User: The target is an anti-anti-sigma factor from Pseudonocardia.

Target sequence: MTRPRPHTHVMLVEKREHPTGAVLLTIHGEIDAATSPALERRLRDYSGTTDRVVLDLREVTFLSVHAITMLTATHTHAASRGTALQLIVGRGSPVERALLVTDRLHPSPLAITITDER

Starting minibinder: NEDVEVAKEGLKIYKKYRKKYPGKKEKKIALALALKELLKEKNVKISDEIIDDLRNGDDFIFSAVLLSKELREKGEYPVLYAFQFMYHMYLND

Predicted starting complex, target first:
């Protein structure tokens, strides 16, 4: 029996625009070295085109250290072009755990909103 | 914090093997050996096939993603983050 390849079931991005012009990206699945390049490209496309990108990570089941590093670099790039990147993270989630351990080793300027799950 | 302490241990082990295997073509060997040592020290069982694929396989990203999924499925989060930090350092070497 052949094991399915993980990259075929990894990440879905849903986009909405808020009436204020902010862009909301809701991510499902996993953000890792395989999926990060596509997400990075999308985030960079919005840099300088809107005041704020909200990245909703509550449906993300895994966030790699590589992906956190990519988000940090993207935050800096977007900020230089006038775009704030803001992360929504579920309390007690695997994403929160990854962000905490990474911040303890490599503090990050990421703007993170921790919320109770719905 | 166990996650942080194990991650520091993993990075130390990786740096040790990079001194022994300093060439750019030797990065995979250093990562695989560091991972094997960490897994043994933490008594975590991962199939040799996955570790061999990381060292020798044609698709390094796929192998790293698969390893991370298996560690997560086993609930081995301190080792998972240690591998993620070693992998991050590997990518930037």
């Amino acid at each position: 029996m052949t094991r399915p390849r993980p990259h075929t079931h990894v990440m879905l991005v849903e986009k909405r625009e808020h009436p204020t012009g902010a862009v909301l990206l809701t991510i499902h699945g996993e953000i890792d070295a395989a999926t990060s390049p596509a997400l990075e490209r999308r985030l960079r496309d919005y840099s300088g085109t809107t005041d704020r990108v909200v990245l909703d990570l509550r449906e993300v089941t895994f966030l790699s250290v590589h992906a956190i590093t990519m988000l940090t670099a993207t935050h800096t790039h977007a900020a230089s072009r006038g775009t704030a990147l803001q992360l929504i993270v579920g309390r007690g989630s695997p994403v929160e755990r990854a962000l905490l351990v990474t911040d303890r080793l490599h503090p990050s300027p990421l703007a993170i909103t921790i919320t109770d799950e719905r | 914090n166990e996650d942080v302490e194990v991650a520091k241990e993993g990075l130390k082990i990786y740096k040790k093997y990079r001194k022994k295997y300093p060439g750019k073509k030797e990065k995979k060997i250093a990562l695989a050996l560091a991972l094997k040592e960490l897994l043994k020290e933490k008594n975590v069982k991962i199939s040799d096939e996955i570790i061999d694929d990381l060292r020798n396989g044609d698709d390094f990203i796929f192998s790293a993603v698969l390893l991370s999924k298996e560690l997560r499925e086993k609930g081995e989060y301190p080792v998972l983050y240690a591998f993620q930090f070693m992998y991050h350092m590997y990518l930037n070497d």

All structures and binding changes here are computed predictions, not measurements.

Is K69->R + R72->H a gain, a loss or neutral for binding?

Reply: A large predicted loss. On binder helix 4, R69 keeps the lysine's salt bridge with target E30 and adds a hydrogen bond to target H9. H72 still touches target F62 and bonds to the target's T61 backbone, but gives up the arginine's bridge to E30. Histidine is shorter and mostly uncharged, which may be the cost, though the substitutions are not separated.

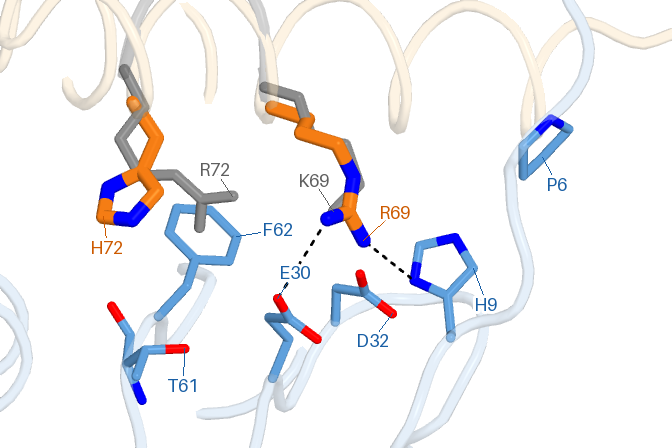
R72->H and K69->R near target H9, E30, T61 and F62, with old side chains gray, new ones orange and target residues blue. These views use one predicted model apiece and draw its polar contacts as dashes; only those that persist from model to model count as bonds in the text.

User: Should V4->D + Y81->E go into affinity maturation?

Reply: No; it is predicted to undermine binding severely. Binder V4, on helix 1, lies against target V101, R104 and L105, and Y81, on helix 5, covers target R97, A98 and V101. The mutant has no reliable placement. Despite the nearby arginines, this largely greasy patch probably resists burying acids.

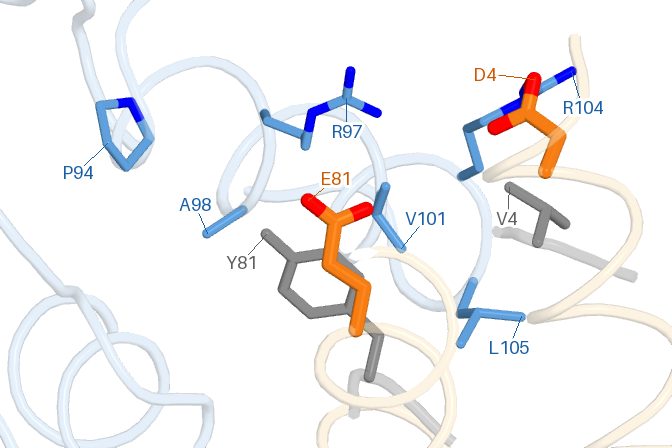
Y81->E and V4->D beside target R97, A98, V101, R104 and L105.

User: Hypothetically, would the minibinder hold its target more or less tightly with S68->P + Y81->W + Q84->L?

Reply: Much less tightly, by prediction, with no dependable binding geometry. Proline could distort binder helix 4, where S68 only grazes target F62. Tryptophan may crowd Y81's site, and leucine cannot make Q84's hydrogen bond to the target's V65 backbone. Any of these could be responsible.

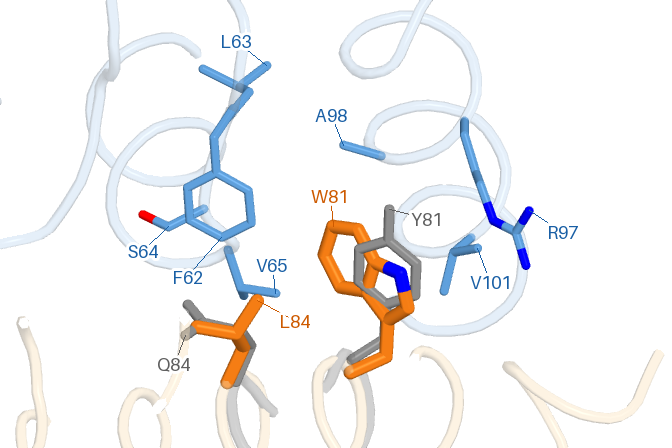
Y81->W and Q84->L with target F62, S64, V65, R97 and V101.

User: Do you see F62->E + H88->N as a gain or a loss?

Reply: A predicted gain, and it becomes the incumbent. Binder F62, on helix 4, rests on target R5 and P6; the glutamate meets P6 and H7 and hydrogen-bonds to H9. On helix 5, N88 keeps the histidine's contact with target V65 and turns packing against target T69 into a hydrogen bond. Both sites plausibly suit polar partners, but neither substitution can take the credit alone.

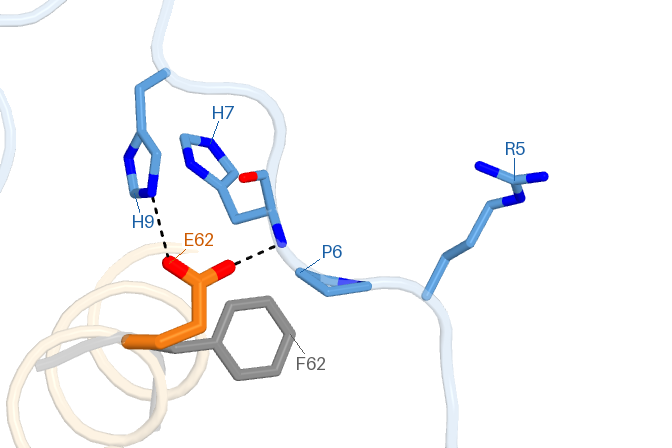
F62->E beside target R5, P6, H7 and H9.

User: Does D58->E + Y87->E + L91->P disrupt association?

Reply: Yes, in the prediction. Binder Y87 touches target A33 and L91 touches target H66, and neither replacement holds its contact. Loop position 58 stays off the target. Although binder K69 gains a bridge to target E30, I61 leaves target A34 and Q84 leaves target F62. Lost packing, or proline disturbing helix 5, could explain it.

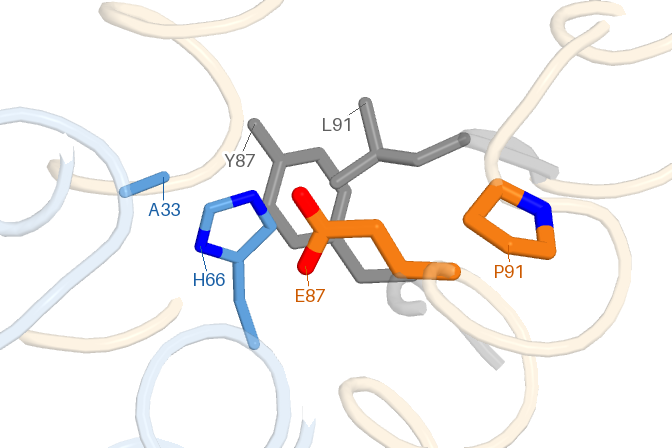
L91->P and Y87->E near target A33 and H66.

User: What does Q84->D do to binding strength?

Reply: Predicted strength decreases. Binder Q84 packs against target F62, S64 and V65 and hydrogen-bonds to the V65 backbone. Aspartate still touches S64 and V65 but loses the bond and F62. As a lone substitution, it suggests that glutamine's reach and neutral amide matter here.

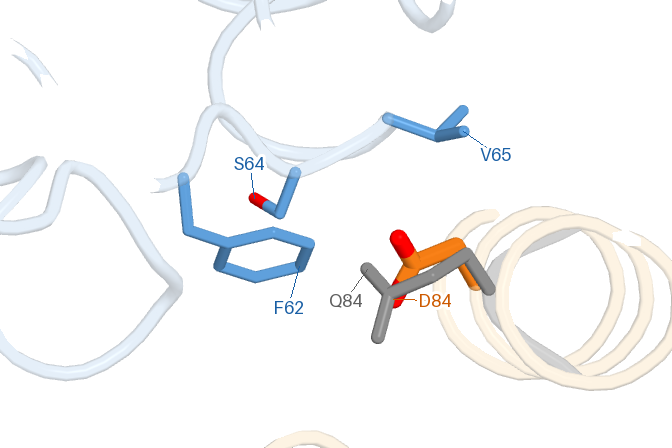
Q84->D beside target F62, S64 and V65.

User: How would you label D3->S + D58->R + L66->Q?

Reply: A predicted loss. On binder helix 1, serine keeps D3's contact with target V101 but cannot form its salt bridge with target R97. Positions 58 and 66 have no lasting target contact before or after. Binder V4, Y77 and L80 also lose packing, so the missing charge may loosen the wider interface, though it is not isolated.

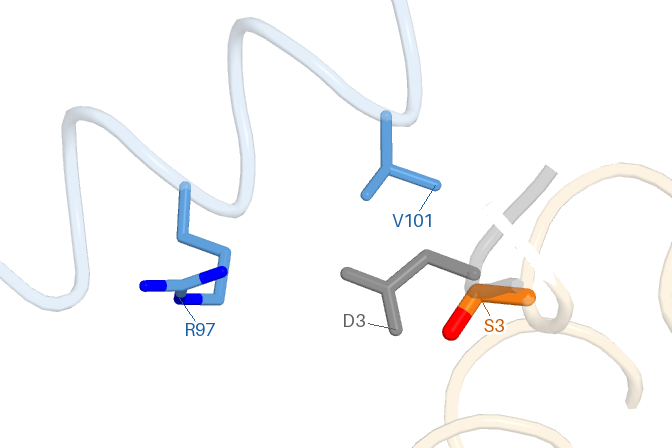
D3->S next to target R97 and V101.

User: Is D3->I + D53->N + E62->V worth carrying forward?

Reply: No; modelled binding falls sharply. Binder I3 still touches target V101 but drops the R97 bridge, N53 on helix 3 drops a bridge to target R3, and V62 loses target P6, H7 and H9. Stripping acids from opposite an arginine-rich surface is a likely cause.

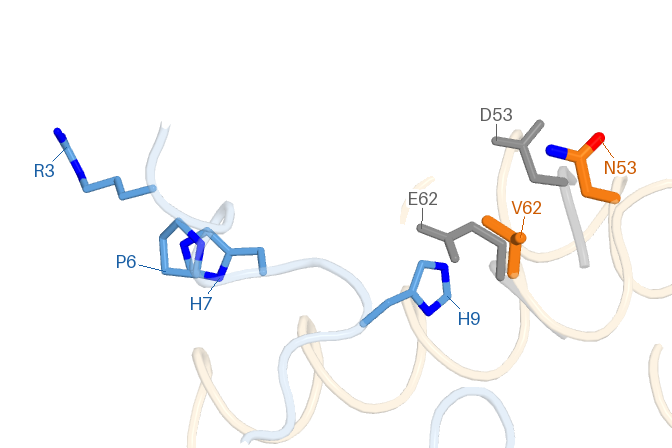
E62->V and D53->N near target R3, P6, H7 and H9.

User: Would E49->Q + Y87->M help or hurt?

Reply: Neither, by prediction, so the incumbent stays. Binder E49, on helix 3, only brushes target P4, and Y87 lies against target A33. Both contacts disappear, which suggests they contribute little in this design.

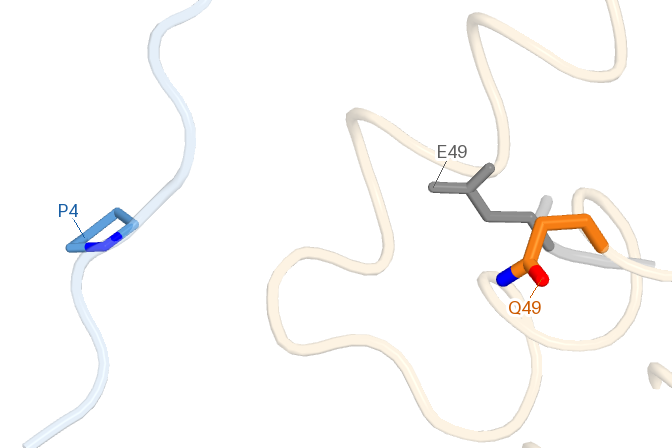
E49->Q near target P4.

User: Is N1->D a gain or a loss, in your view?

Reply: A computed gain, making it the new incumbent. The asparagine at the binder's N-terminus has no persistent partner, whereas aspartate forms a salt bridge with target R97. Binder D3 also packs against R97 and E49 bridges to target R3, while the Y77 contact with R97 and the Q84 contact with target F62 lapse. The added charge pairing seems to outweigh those losses.

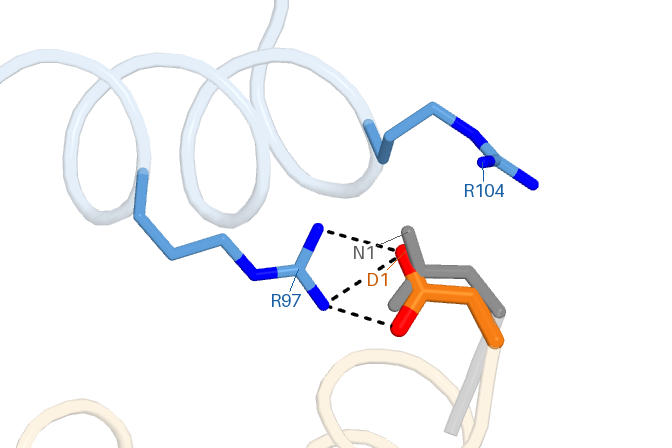
N1->D with target R97 and R104.

User: Does K8->Y + E49->Q + R72->P disrupt association?

Reply: Yes, severely in the model, which finds no convincing arrangement. In the incumbent, binder K8 lies on target L105, E49 pairs with target R3, and R72 engages target E30 and F62. Proline removes R72's charge and may break helix 4, making it a leading suspect. E49->Q looked harmless earlier, but that was before its salt bridge formed.

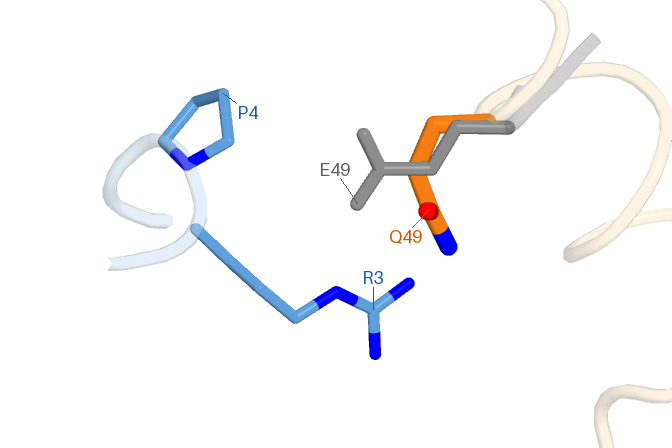
E49->Q near target R3 and P4, with the mutant laid onto the earlier design's pose.

User: What is the impact of I61->V + E62->Q + Q84->A?

Reply: Expected binding strength drops steeply, and the complex is too uncertain to read new contacts. Valine shortens binder I61, which covers target A33 and A34, and alanine removes Q84's bond to the target's V65 backbone. Binder E62 by now only skims target R5 and P6. Losing Q84 fits the aspartate result, though the others may contribute.

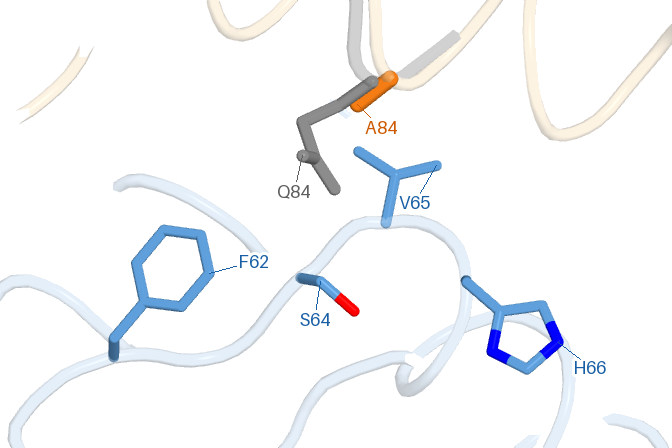
Q84->A beside target F62, S64, V65 and H66.

User: Gain, loss or neutral for E62->P + S68->G + F85->L?

Reply: A large predicted loss. Binder F85, on helix 5, spans target V65, V101, T102, L105 and H106; leucine reaches only V65 and L105, and binder V4 slips off L105. P62 and G68 lose faint contacts, and both tend to destabilize helices. Underfilling F85's site and weakening helix 4 are both plausible causes.

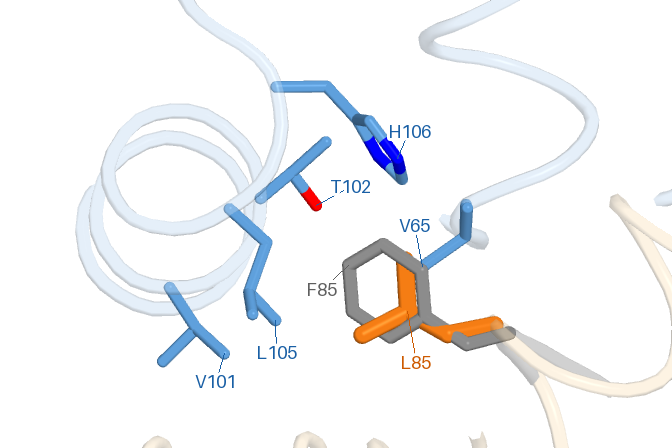
F85->L among target V65, V101, T102, L105 and H106.

User: Should L11->I + F60->I + Y87->F advance?

Reply: Yes; it is predicted to boost binding and becomes the incumbent. Before and after, binder position 11 grazes target L105, 87 grazes target A33, and 60 makes no stable target contact. Binder Q84 regains target F62, but the contacts otherwise leave the gain unexplained.

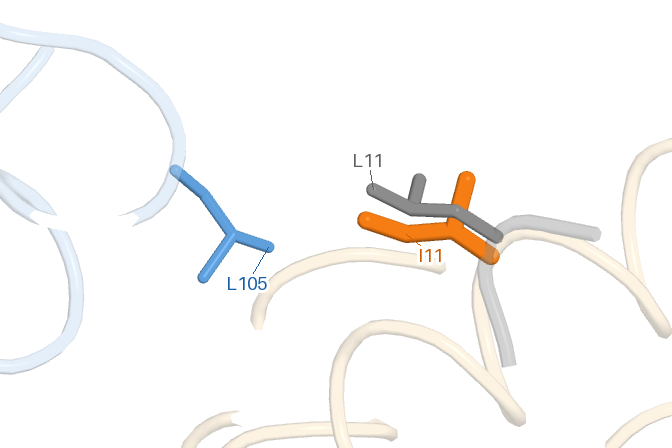
L11->I near target L105.

User: Would E41->K + N88->L weaken or strengthen the interaction?

Reply: Neither, as computed, so it is not kept. Position 41, on binder helix 2, stays clear of the target. L88 keeps target V65 and trades the hydrogen bond to target T69 for packing, while binder Q84 loses target F62. That hydrogen bond appears replaceable.

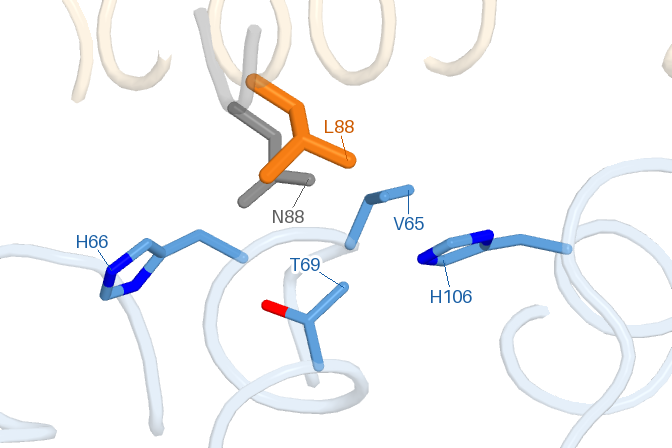
N88->L beside target V65, H66, T69 and H106.

User: Does I61->F + E62->Q come out as a gain or a loss?

Reply: A predicted loss. Binder F61 retains target A33 but loses A34, and Q62 only brushes target R5, which the glutamate packs against. A new bridge from binder D1 to target R104 does not make up for it. The ring may fit the alanines poorly, or the missing charge may matter.

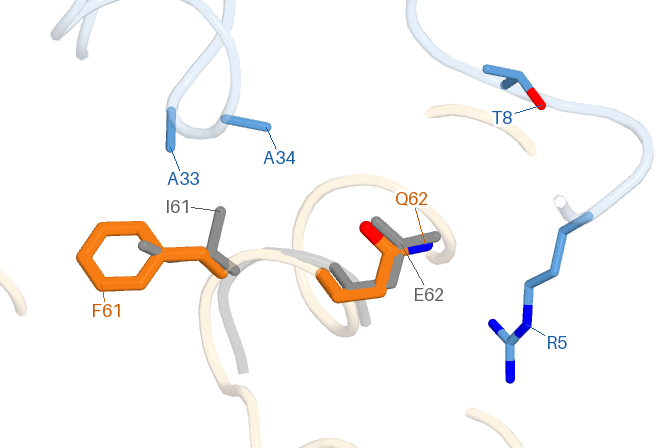
I61->F and E62->Q near target R5, A33 and A34.

User: Which design is best overall, and what does this target want?

Reply: The best carries N1->D + L11->I + F60->I + F62->E + Y87->F + H88->N. It is predicted to bind far better than the start, with a confidently modelled interface.

Final sequence: DEDVEVAKEGIKIYKKYRKKYPGKKEKKIALALALKELLKEKNVKISDEIIDDLRNGDDIIESAVLLSKELREKGEYPVLYAFQFMFNMYLND

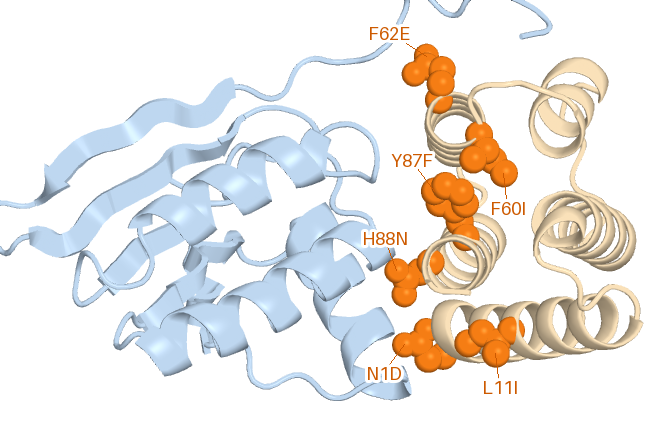
The whole final complex, with the target pale blue, the binder pale orange and side chains that differ from the start as orange spheres.

The predictions favor a hydrophobic center: binder V4 and the Y81 and F85 rings over the target's V65, A98, V101 and L105 surface, with binder I61 on target A33 and A34. Binder position 84 favors glutamine, which reaches the target's V65 backbone. Around the edge they favor complementary charges: binder D1 and D3 for target R97, E49 for target R3, E62 near target R5, and R72 for target E30. Binder positions 87 and 88 appear more tolerant.

They disfavor acids in the hydrophobic center, smaller side chains at 84 or 85, removing the charges at 3 or 72, and prolines within helices. Only N1->D and Q84->D appear alone, so the other preferences are inferred from combined substitutions.